Scientist: An arginine stands out at this site, on a helix beside a pocket lined with aromatic side chains. The target is an antibiotic biosynthesis monooxygenase family protein from Gammaproteobacteria, and the binder is a nanobody.

The target sequence is: MFVAVYEFEVKPGFESDFQKYWLEFTKGIYRQCGSLGSRLHQVSEHFYVGYAQWPDRMTWNEAKNIELGEEYQSAGDAMRACLVRSNTRFEMEVVSDYLQQEEALLEDLSG

The starting nanobody is: EVQLVESGGGLVQPGGSLTLSCAASGFTFSRSNMAWYRQAPGKKRELVAGILRDGGTLYDDSVKGRFTISRDNAKNSVYLQMNSLRAEDTAVYYCARQEKIGIYEIGYVWGQGTLVTVSS

A model of the two together, with the target as the first chain:
């Protein structure tokens, strides 16, 4: 299992919008690109860290080339407009795993 | 090859106006997020204004109400109308196209820059 860790510096005053659009965009990544889920963490007032799980590095590398549905693409554009900068901090392989297990992400897929 | 060519820079008095232009080629302009950045001597390059492919705009607080970003998809061009210019607006202004480097990570393709000097 592959893990990517992202850093985000958010423009002052855009924190709530960033969190909203990050979530909508990330749902698209989960639904359409094969992500195993993500968490967004607040480190300080304007700094955030994202933790993302993937089946493997190849699936993660190919995700940037996948064209998302329009609603997710628009959320990504809006999310990026809230940022001063972003970068991938760490690219990691899971070597031991002792996290509490959940069966699935809580979302309504019944349409 | 992606190209961004800025023009319209020059010397202007405080309180004056200037229009910067950026001619773009080598990519699908109508689907790209574009921006103007500036860099004063000894300072970091910083965002001035951005324009999304859907027309949405973003401005740095220091230029709100004075600067207007716009785009013309038929001419593959981005503009920055700068009004009420101040000495602190003196910088090299860069046109930029947002580039997706990774899933969340953004980068930019830069033009050569055009100098704006605001001086008496």

Numbering runs sequentially along each chain, with no antibody scheme. How do the two meet?

Colleague: Every structure and outcome here is a computed prediction about the interface, not a measurement. That arginine is the target's Arg80, and the binder's CDR3 loop runs past it, reaching into the pocket and hydrogen bonding to a target strand. CDR2 rests against the helix that carries Arg80. The starting design is our template until a candidate improves on it.

Scientist: Take I103L/Y104T, in CDR3. The binder's Ile103 sits against the target's Phe25, Ile29, Trp54 and Ala63. Its Tyr104 fills the pocket of target Tyr6, Phe8, Trp22, Phe25 and Met79, and hydrogen bonds to Thr26. What happens?

Colleague: Predicted binding is weaker, and the model finds no reliable placement for the nanobody. Threonine probably leaves much of the pocket empty, although the two swaps can't be judged separately here.

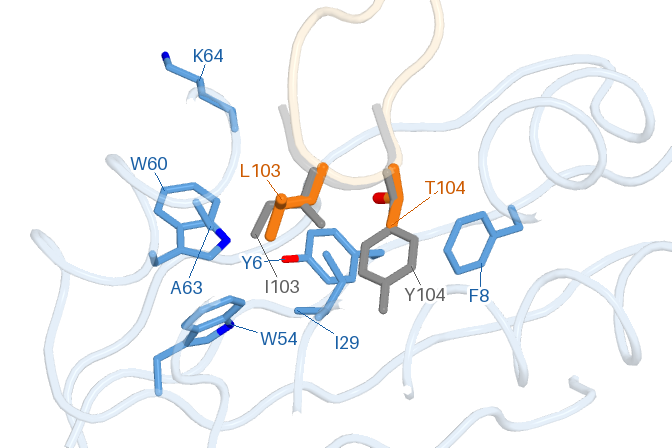
The I103L/Y104T swaps, with old side chains in gray, new ones in orange and target residues, including Tyr6, Phe8, Ile29 and Trp54, in blue. Each close-up shows one of several predicted models, with close polar atoms joined by dashes; only those that persist from model to model count as bonds in the text.

Scientist: What about L58R/I103L? That repeats the swap at 103 and changes Leu58 in CDR2, which touches the target's Ala81.

Colleague: This candidate is less likely to bind, by the model, and its position is too uncertain to give contacts. A charged arginine may suit the nonpolar spot at Ala81 poorly, but the pair doesn't isolate that effect.

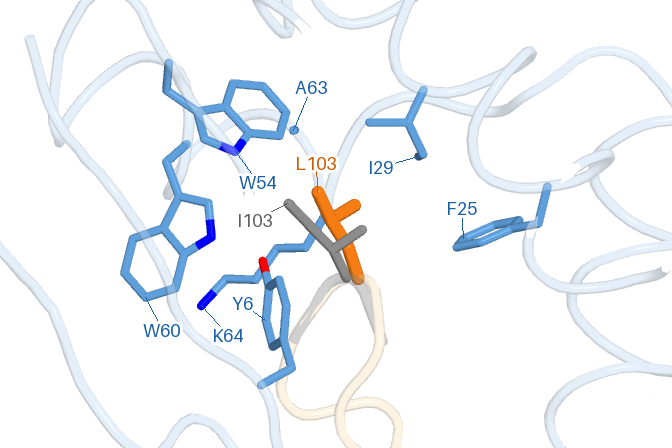
The I103L swap among target residues Phe25, Ile29, Trp54 and Ala63.

Scientist: And E105F/I106D? The binder's Glu105 lies against the target's Asn87 and hydrogen bonds to Thr88. Its Ile106 leans on target Arg80 and bonds through its backbone to Ser86.

Colleague: Predicted affinity decreases, with no dependable structure for the complex. Phenylalanine can't make glutamate's side-chain hydrogen bonds, and aspartate puts a charge where a hydrocarbon sat. Either could contribute.

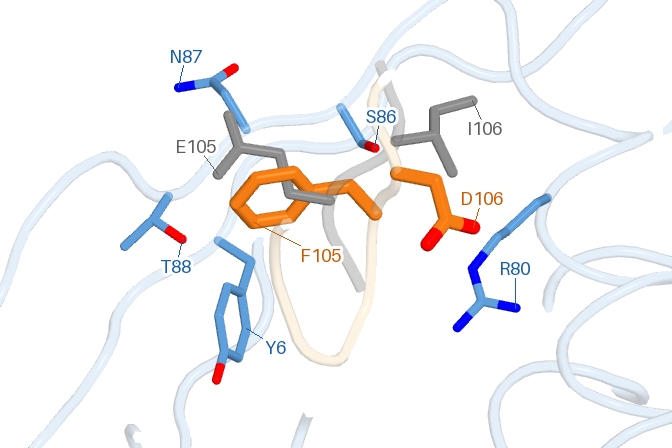
The E105F/I106D swaps beside target residues Arg80, Ser86, Asn87 and Thr88.

Scientist: Suppose Y104N comes alone, replacing the binder's tyrosine in the aromatic pocket.

Colleague: It is expected to reduce affinity, so the starting design remains the template. No convincing arrangement emerges. Asparagine can hydrogen bond, but it is probably too short and polar to replace a ring among those nonpolar walls.

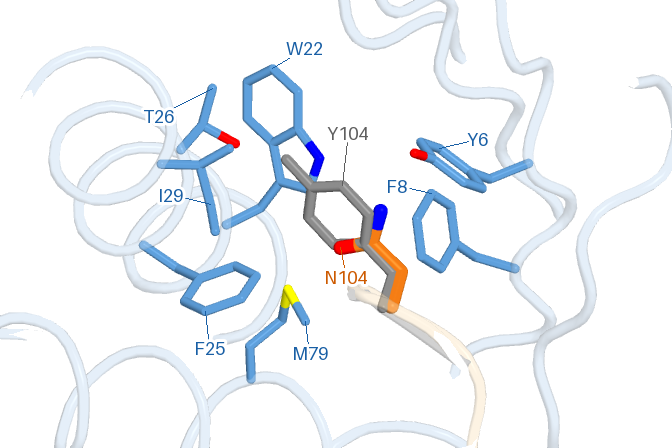
The Y104N swap amid target residues Tyr6, Phe8, Trp22, Phe25 and Thr26.

Scientist: How does K100E fare? Lys100 in CDR3 touches the target's Lys64 and hydrogen bonds to its backbone, while sitting near the positive Arg80.

Colleague: Predicted binding is stronger, and this becomes the template. Glu100 gives up the Lys64 contacts but rests against Arg80 and forms a salt bridge with it. Turning repulsion into attraction likely explains the gain, even with the target's negative Asp77 nearby. The binder's Leu47 also picks up target Lys11, and its Ile106 reaches target Arg85.

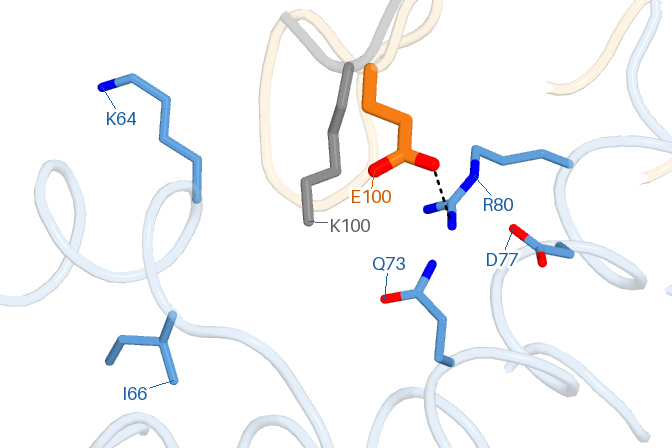
The K100E swap with target residues Lys64, Asp77 and Arg80.

Scientist: Consider L58M/Q98I. The binder's Leu58 touches target Ala81, and Gln98 in CDR3 hydrogen bonds to the backbone of target Arg80.

Colleague: Predicted affinity increases, and both swaps enter the template. Met58 keeps Ala81 and adds the target's Phe14, while Ile98 trades the hydrogen bond for contact with Ala81. The binder's Leu52 gains target Ala78, though its Arg31 loses a salt bridge to target Glu67. Fuller coverage of this nonpolar patch is a plausible reason, but neither swap can take the credit alone.

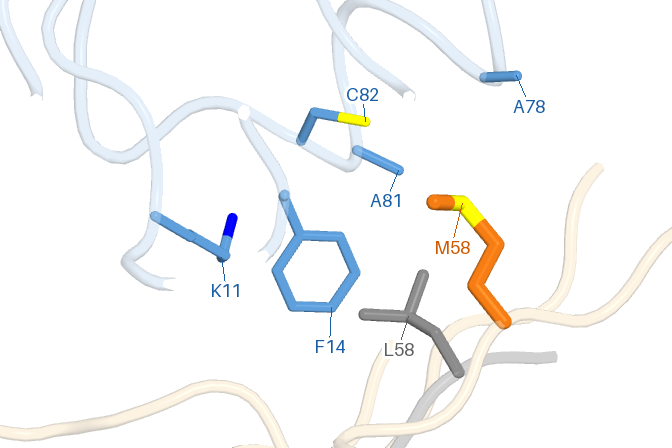
The L58M swap near target residues Phe14, Ala78 and Ala81.

Scientist: What does Y104W do? The binder's tyrosine has its ring in the pocket and a hydrogen bond to target Thr26.

Colleague: By the model, it makes the nanobody less likely to bind. Trp104 touches the same pocket residues and keeps the backbone bond to target Ser86, but it meets Thr26 without a hydrogen bond. That suggests a bigger ring doesn't make up for tyrosine's hydroxyl and fit.

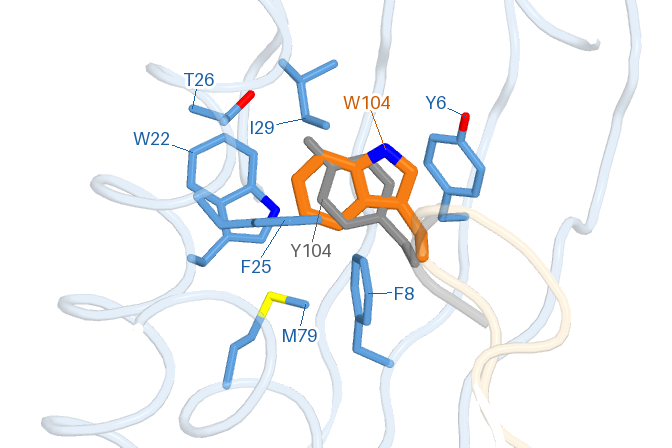
The Y104W swap surrounded by target residues Trp22, Phe25, Thr26 and Met79.

Scientist: And R53N/Y104I? Arg53 in CDR2 forms a salt bridge with target Asp77, and the binder's Tyr104 has its usual pocket contacts.

Colleague: Predicted binding is far weaker, and the model can't place the nanobody with confidence. Removing both a positive charge and the pocket's ring may undo two anchors at once, in unknown proportions.

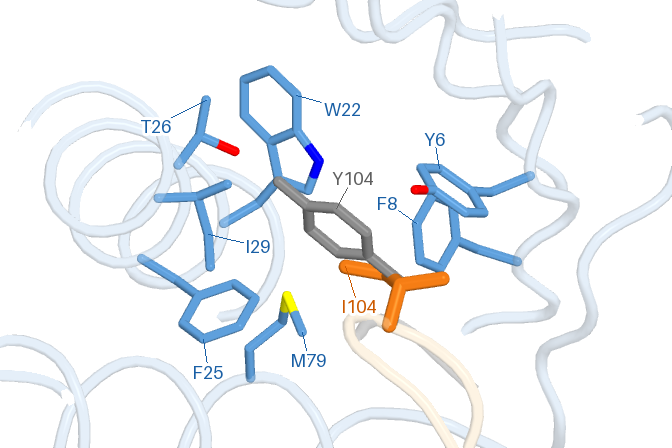
The Y104I swap with target residues Tyr6, Phe8, Trp22 and Phe25.

Scientist: How about I106L? In the template, Ile106 lies against the target's Arg80, Leu83 and Arg85.

Colleague: That swap is expected to reduce affinity. Leu106 keeps those neighbours and the backbone bond to target Ser86. Elsewhere, the binder's Leu52 loses target Ala78, while its Arg53 gains a hydrogen bond to target Gln73. These contacts don't clearly explain the result.

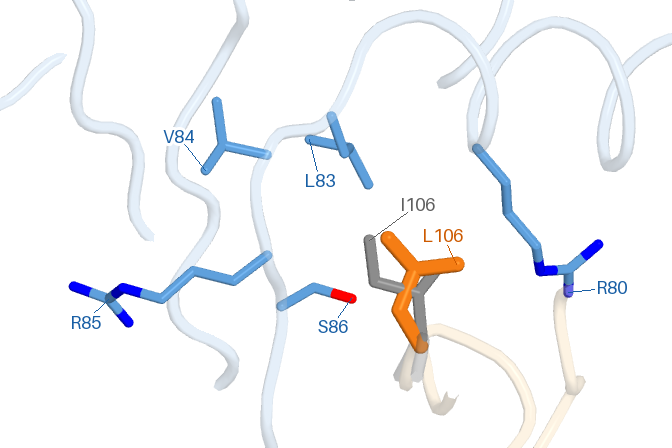
The I106L swap against target residues Arg80, Leu83, Arg85 and Ser86.

Scientist: What comes of D54N/I103L? Asp54 in CDR2 hydrogen bonds to target Ser74, and the binder's Ile103 still touches target Phe25, Ile29, Trp54 and Ala63.

Colleague: The pair is expected to enhance affinity, and it becomes the template. Asn54 only grazes Ser74. Leu103 exchanges Phe25 for the target's Lys64, keeping its other neighbours and its backbone bond to Arg80. Removing a negative charge near target Asp77 might help, as might leucine's shape. Since I103L also appears in two candidates with weaker predicted binding, its own effect is unresolved.

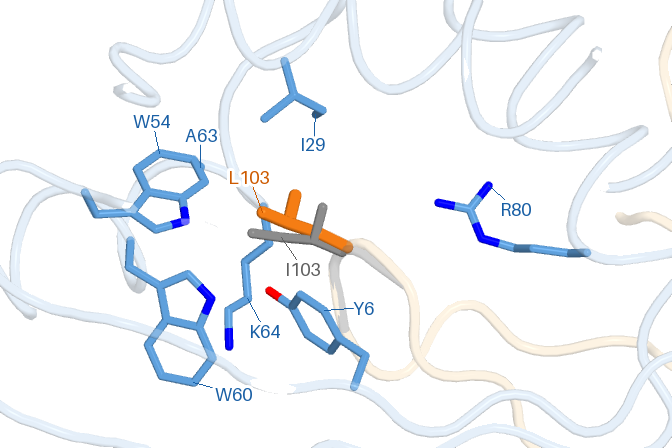
The I103L swap among target residues Ile29, Trp54, Ala63 and Lys64.

Scientist: Take I106R, at the binder isoleucine that rests on target Arg80, Leu83 and Arg85.

Colleague: Predicted affinity decreases sharply, and there is no trustworthy structure to inspect. A likely cause is repulsion from placing a positive side chain beside two target arginines.

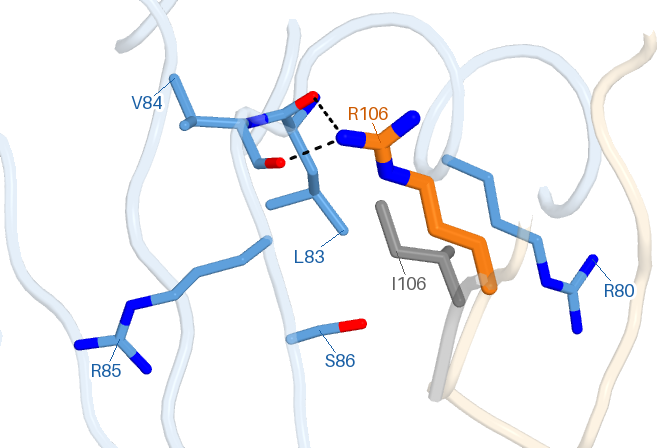
The I106R swap beside target residues Arg80, Leu83 and Arg85.

Scientist: And E105Y/Y108M? The binder's Glu105 touches target Asn87 and hydrogen bonds to Thr88. Tyr108, also in CDR3, bonds to the backbone of target Leu83 and Val84.

Colleague: This candidate is much less likely to bind, by the model. Tyr105 lies against target Ser86 and Asn87 without the Thr88 bonds, and Met108 makes no lasting contact. The binder's Met58 also loses target Ala81. The hydrogen bonds along this stretch probably matter, though both swaps remove some.

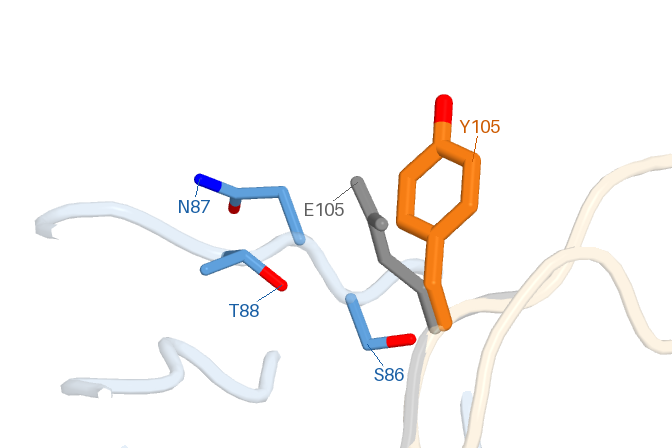
The E105Y swap alongside target residues Ser86, Asn87 and Thr88.

Scientist: What about I98F, where the binder's isoleucine touches target Ala81?

Colleague: Predicted binding is weaker. Phe98 still meets Ala81, but the binder's Tyr108 loses its hydrogen bond to the backbone of target Val84. The bulkier ring may nudge the loop out of position.

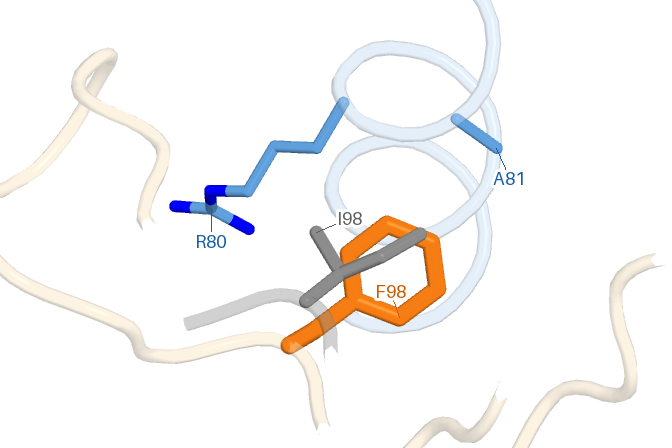
The I98F swap next to target residues Arg80 and Ala81.

Scientist: Consider E100D/Y104L. The binder's Glu100 pairs with target Arg80 near Asp77, while its Tyr104 occupies the pocket and bonds to target Thr26.

Colleague: Together they are expected to reduce affinity greatly. Asp100 keeps the salt bridge and is no longer close to Asp77. Leu104 stays in the pocket but loses Trp22 and Thr26, and the binder's Leu103 loses target Lys64. The missing tyrosine seems the likelier cause, given the other swaps there, but E100D has no separate test.

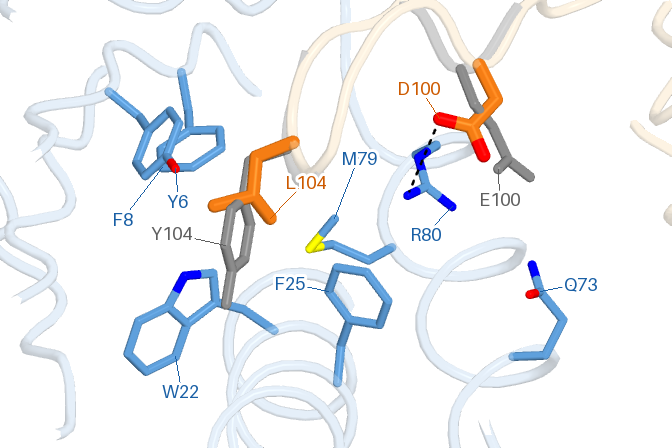
The E100D/Y104L swaps with target residues Tyr6, Trp22, Phe25 and Arg80.

Scientist: How does L52T/Y59I fare? In CDR2, Leu52 rests on the target's Asp77 and Ala78, and Tyr59 just brushes target Phe14.

Colleague: Predicted affinity decreases. Thr52 keeps only Asp77, and Ile59 has no consistent partner. The binder's Arg53, Ile98 and Glu105 also lose their packing against target Gln73, Ala81 and Thr88, respectively. The pair may loosen how the nanobody sits across the site.

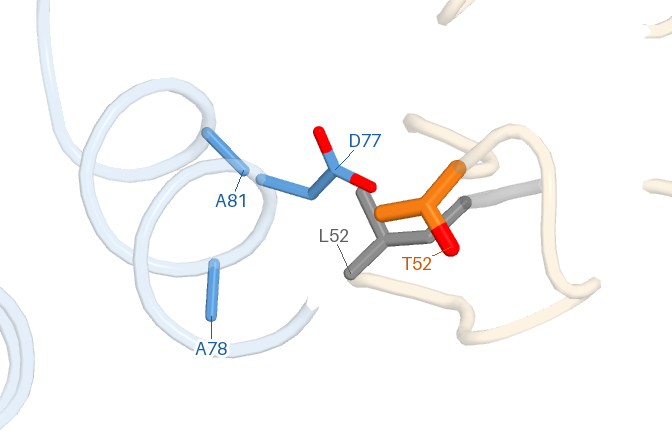
The L52T swap near target residues Asp77, Ala78 and Ala81.

Scientist: And R53N by itself? The binder's Arg53 lies along target Gln73 and makes the salt bridge to Asp77.

Colleague: Predicted binding is much weaker. Asn53 scarcely reaches Asp77, and the binder's Ile98 loses target Ala81. Because this swap comes alone, it points to the arginine's charge and reach as an important anchor.

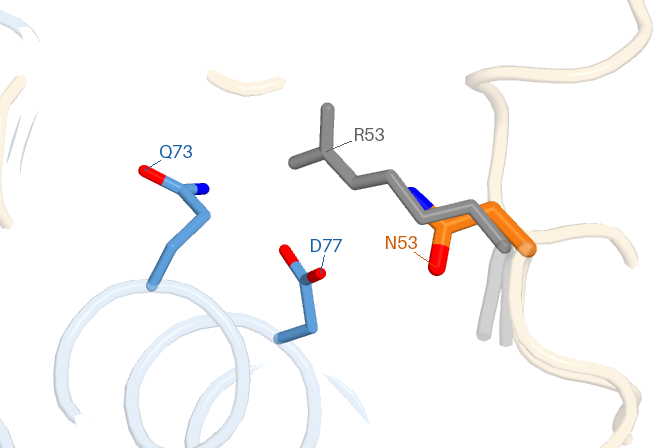
The R53N swap with target residues Gln73 and Asp77.

Scientist: What does L52K/Y59L do? The template's Leu52 covers target Asp77 and Ala78, and its Tyr59 lightly touches target Phe14.

Colleague: By the model, that candidate is far less likely to bind, and no reliable placement emerges. Lysine might seem a good partner for Asp77, but it may be a poor substitute for leucine over Ala78. The swap at 59 could also contribute.

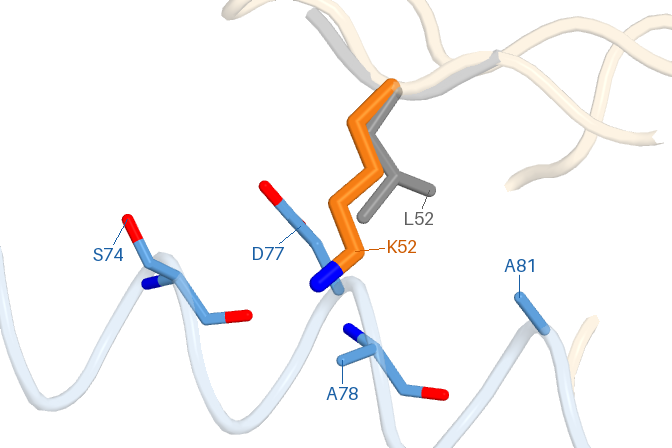
The L52K swap, laid onto the template's pose, with target residues Ser74, Asp77, Ala78 and Ala81.

Scientist: Which design comes out best overall?

Colleague: The template carrying D54N/L58M/Q98I/K100E/I103L. Its predicted binding is far stronger than the starting design's, and the model has moderate confidence in its interface.

Its sequence is: EVQLVESGGGLVQPGGSLTLSCAASGFTFSRSNMAWYRQAPGKKRELVAGILRNGGTMYDDSVKGRFTISRDNAKNSVYLQMNSLRAEDTAVYYCARIEEIGLYEIGYVWGQGTLVTVSS

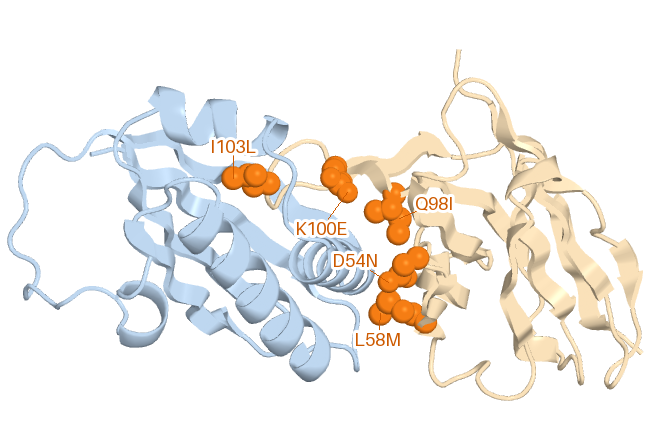
The whole final complex, with the target in pale blue, the binder in pale orange and the side chains that differ from the start as orange spheres.

Scientist: So what does this target want from a binder?

Colleague: The predictions favor tyrosine at binder position 104, filling the aromatic pocket and bonding to target Thr26, with a nonpolar neighbour such as Leu103. They favor opposite charges facing the helix: binder Arg53 for target Asp77, and binder Glu100 for target Arg80. The binder's nonpolar Leu52, Met58 and Ile98 cover the target patch of Ala78, Ala81 and Phe14. Along the target strand, the preference is for binder Ile106, flanked by Glu105 and Tyr108 as hydrogen bond partners, though the evidence for those two comes from paired swaps.

On the binder, the predictions argue against smaller residues or tryptophan at 104, positive charge at 100 or 106, a short neutral side chain at 53 and a bulky ring at 98. Shape appears to count as well as chemistry, since even leucine in place of Ile106 lowers predicted affinity.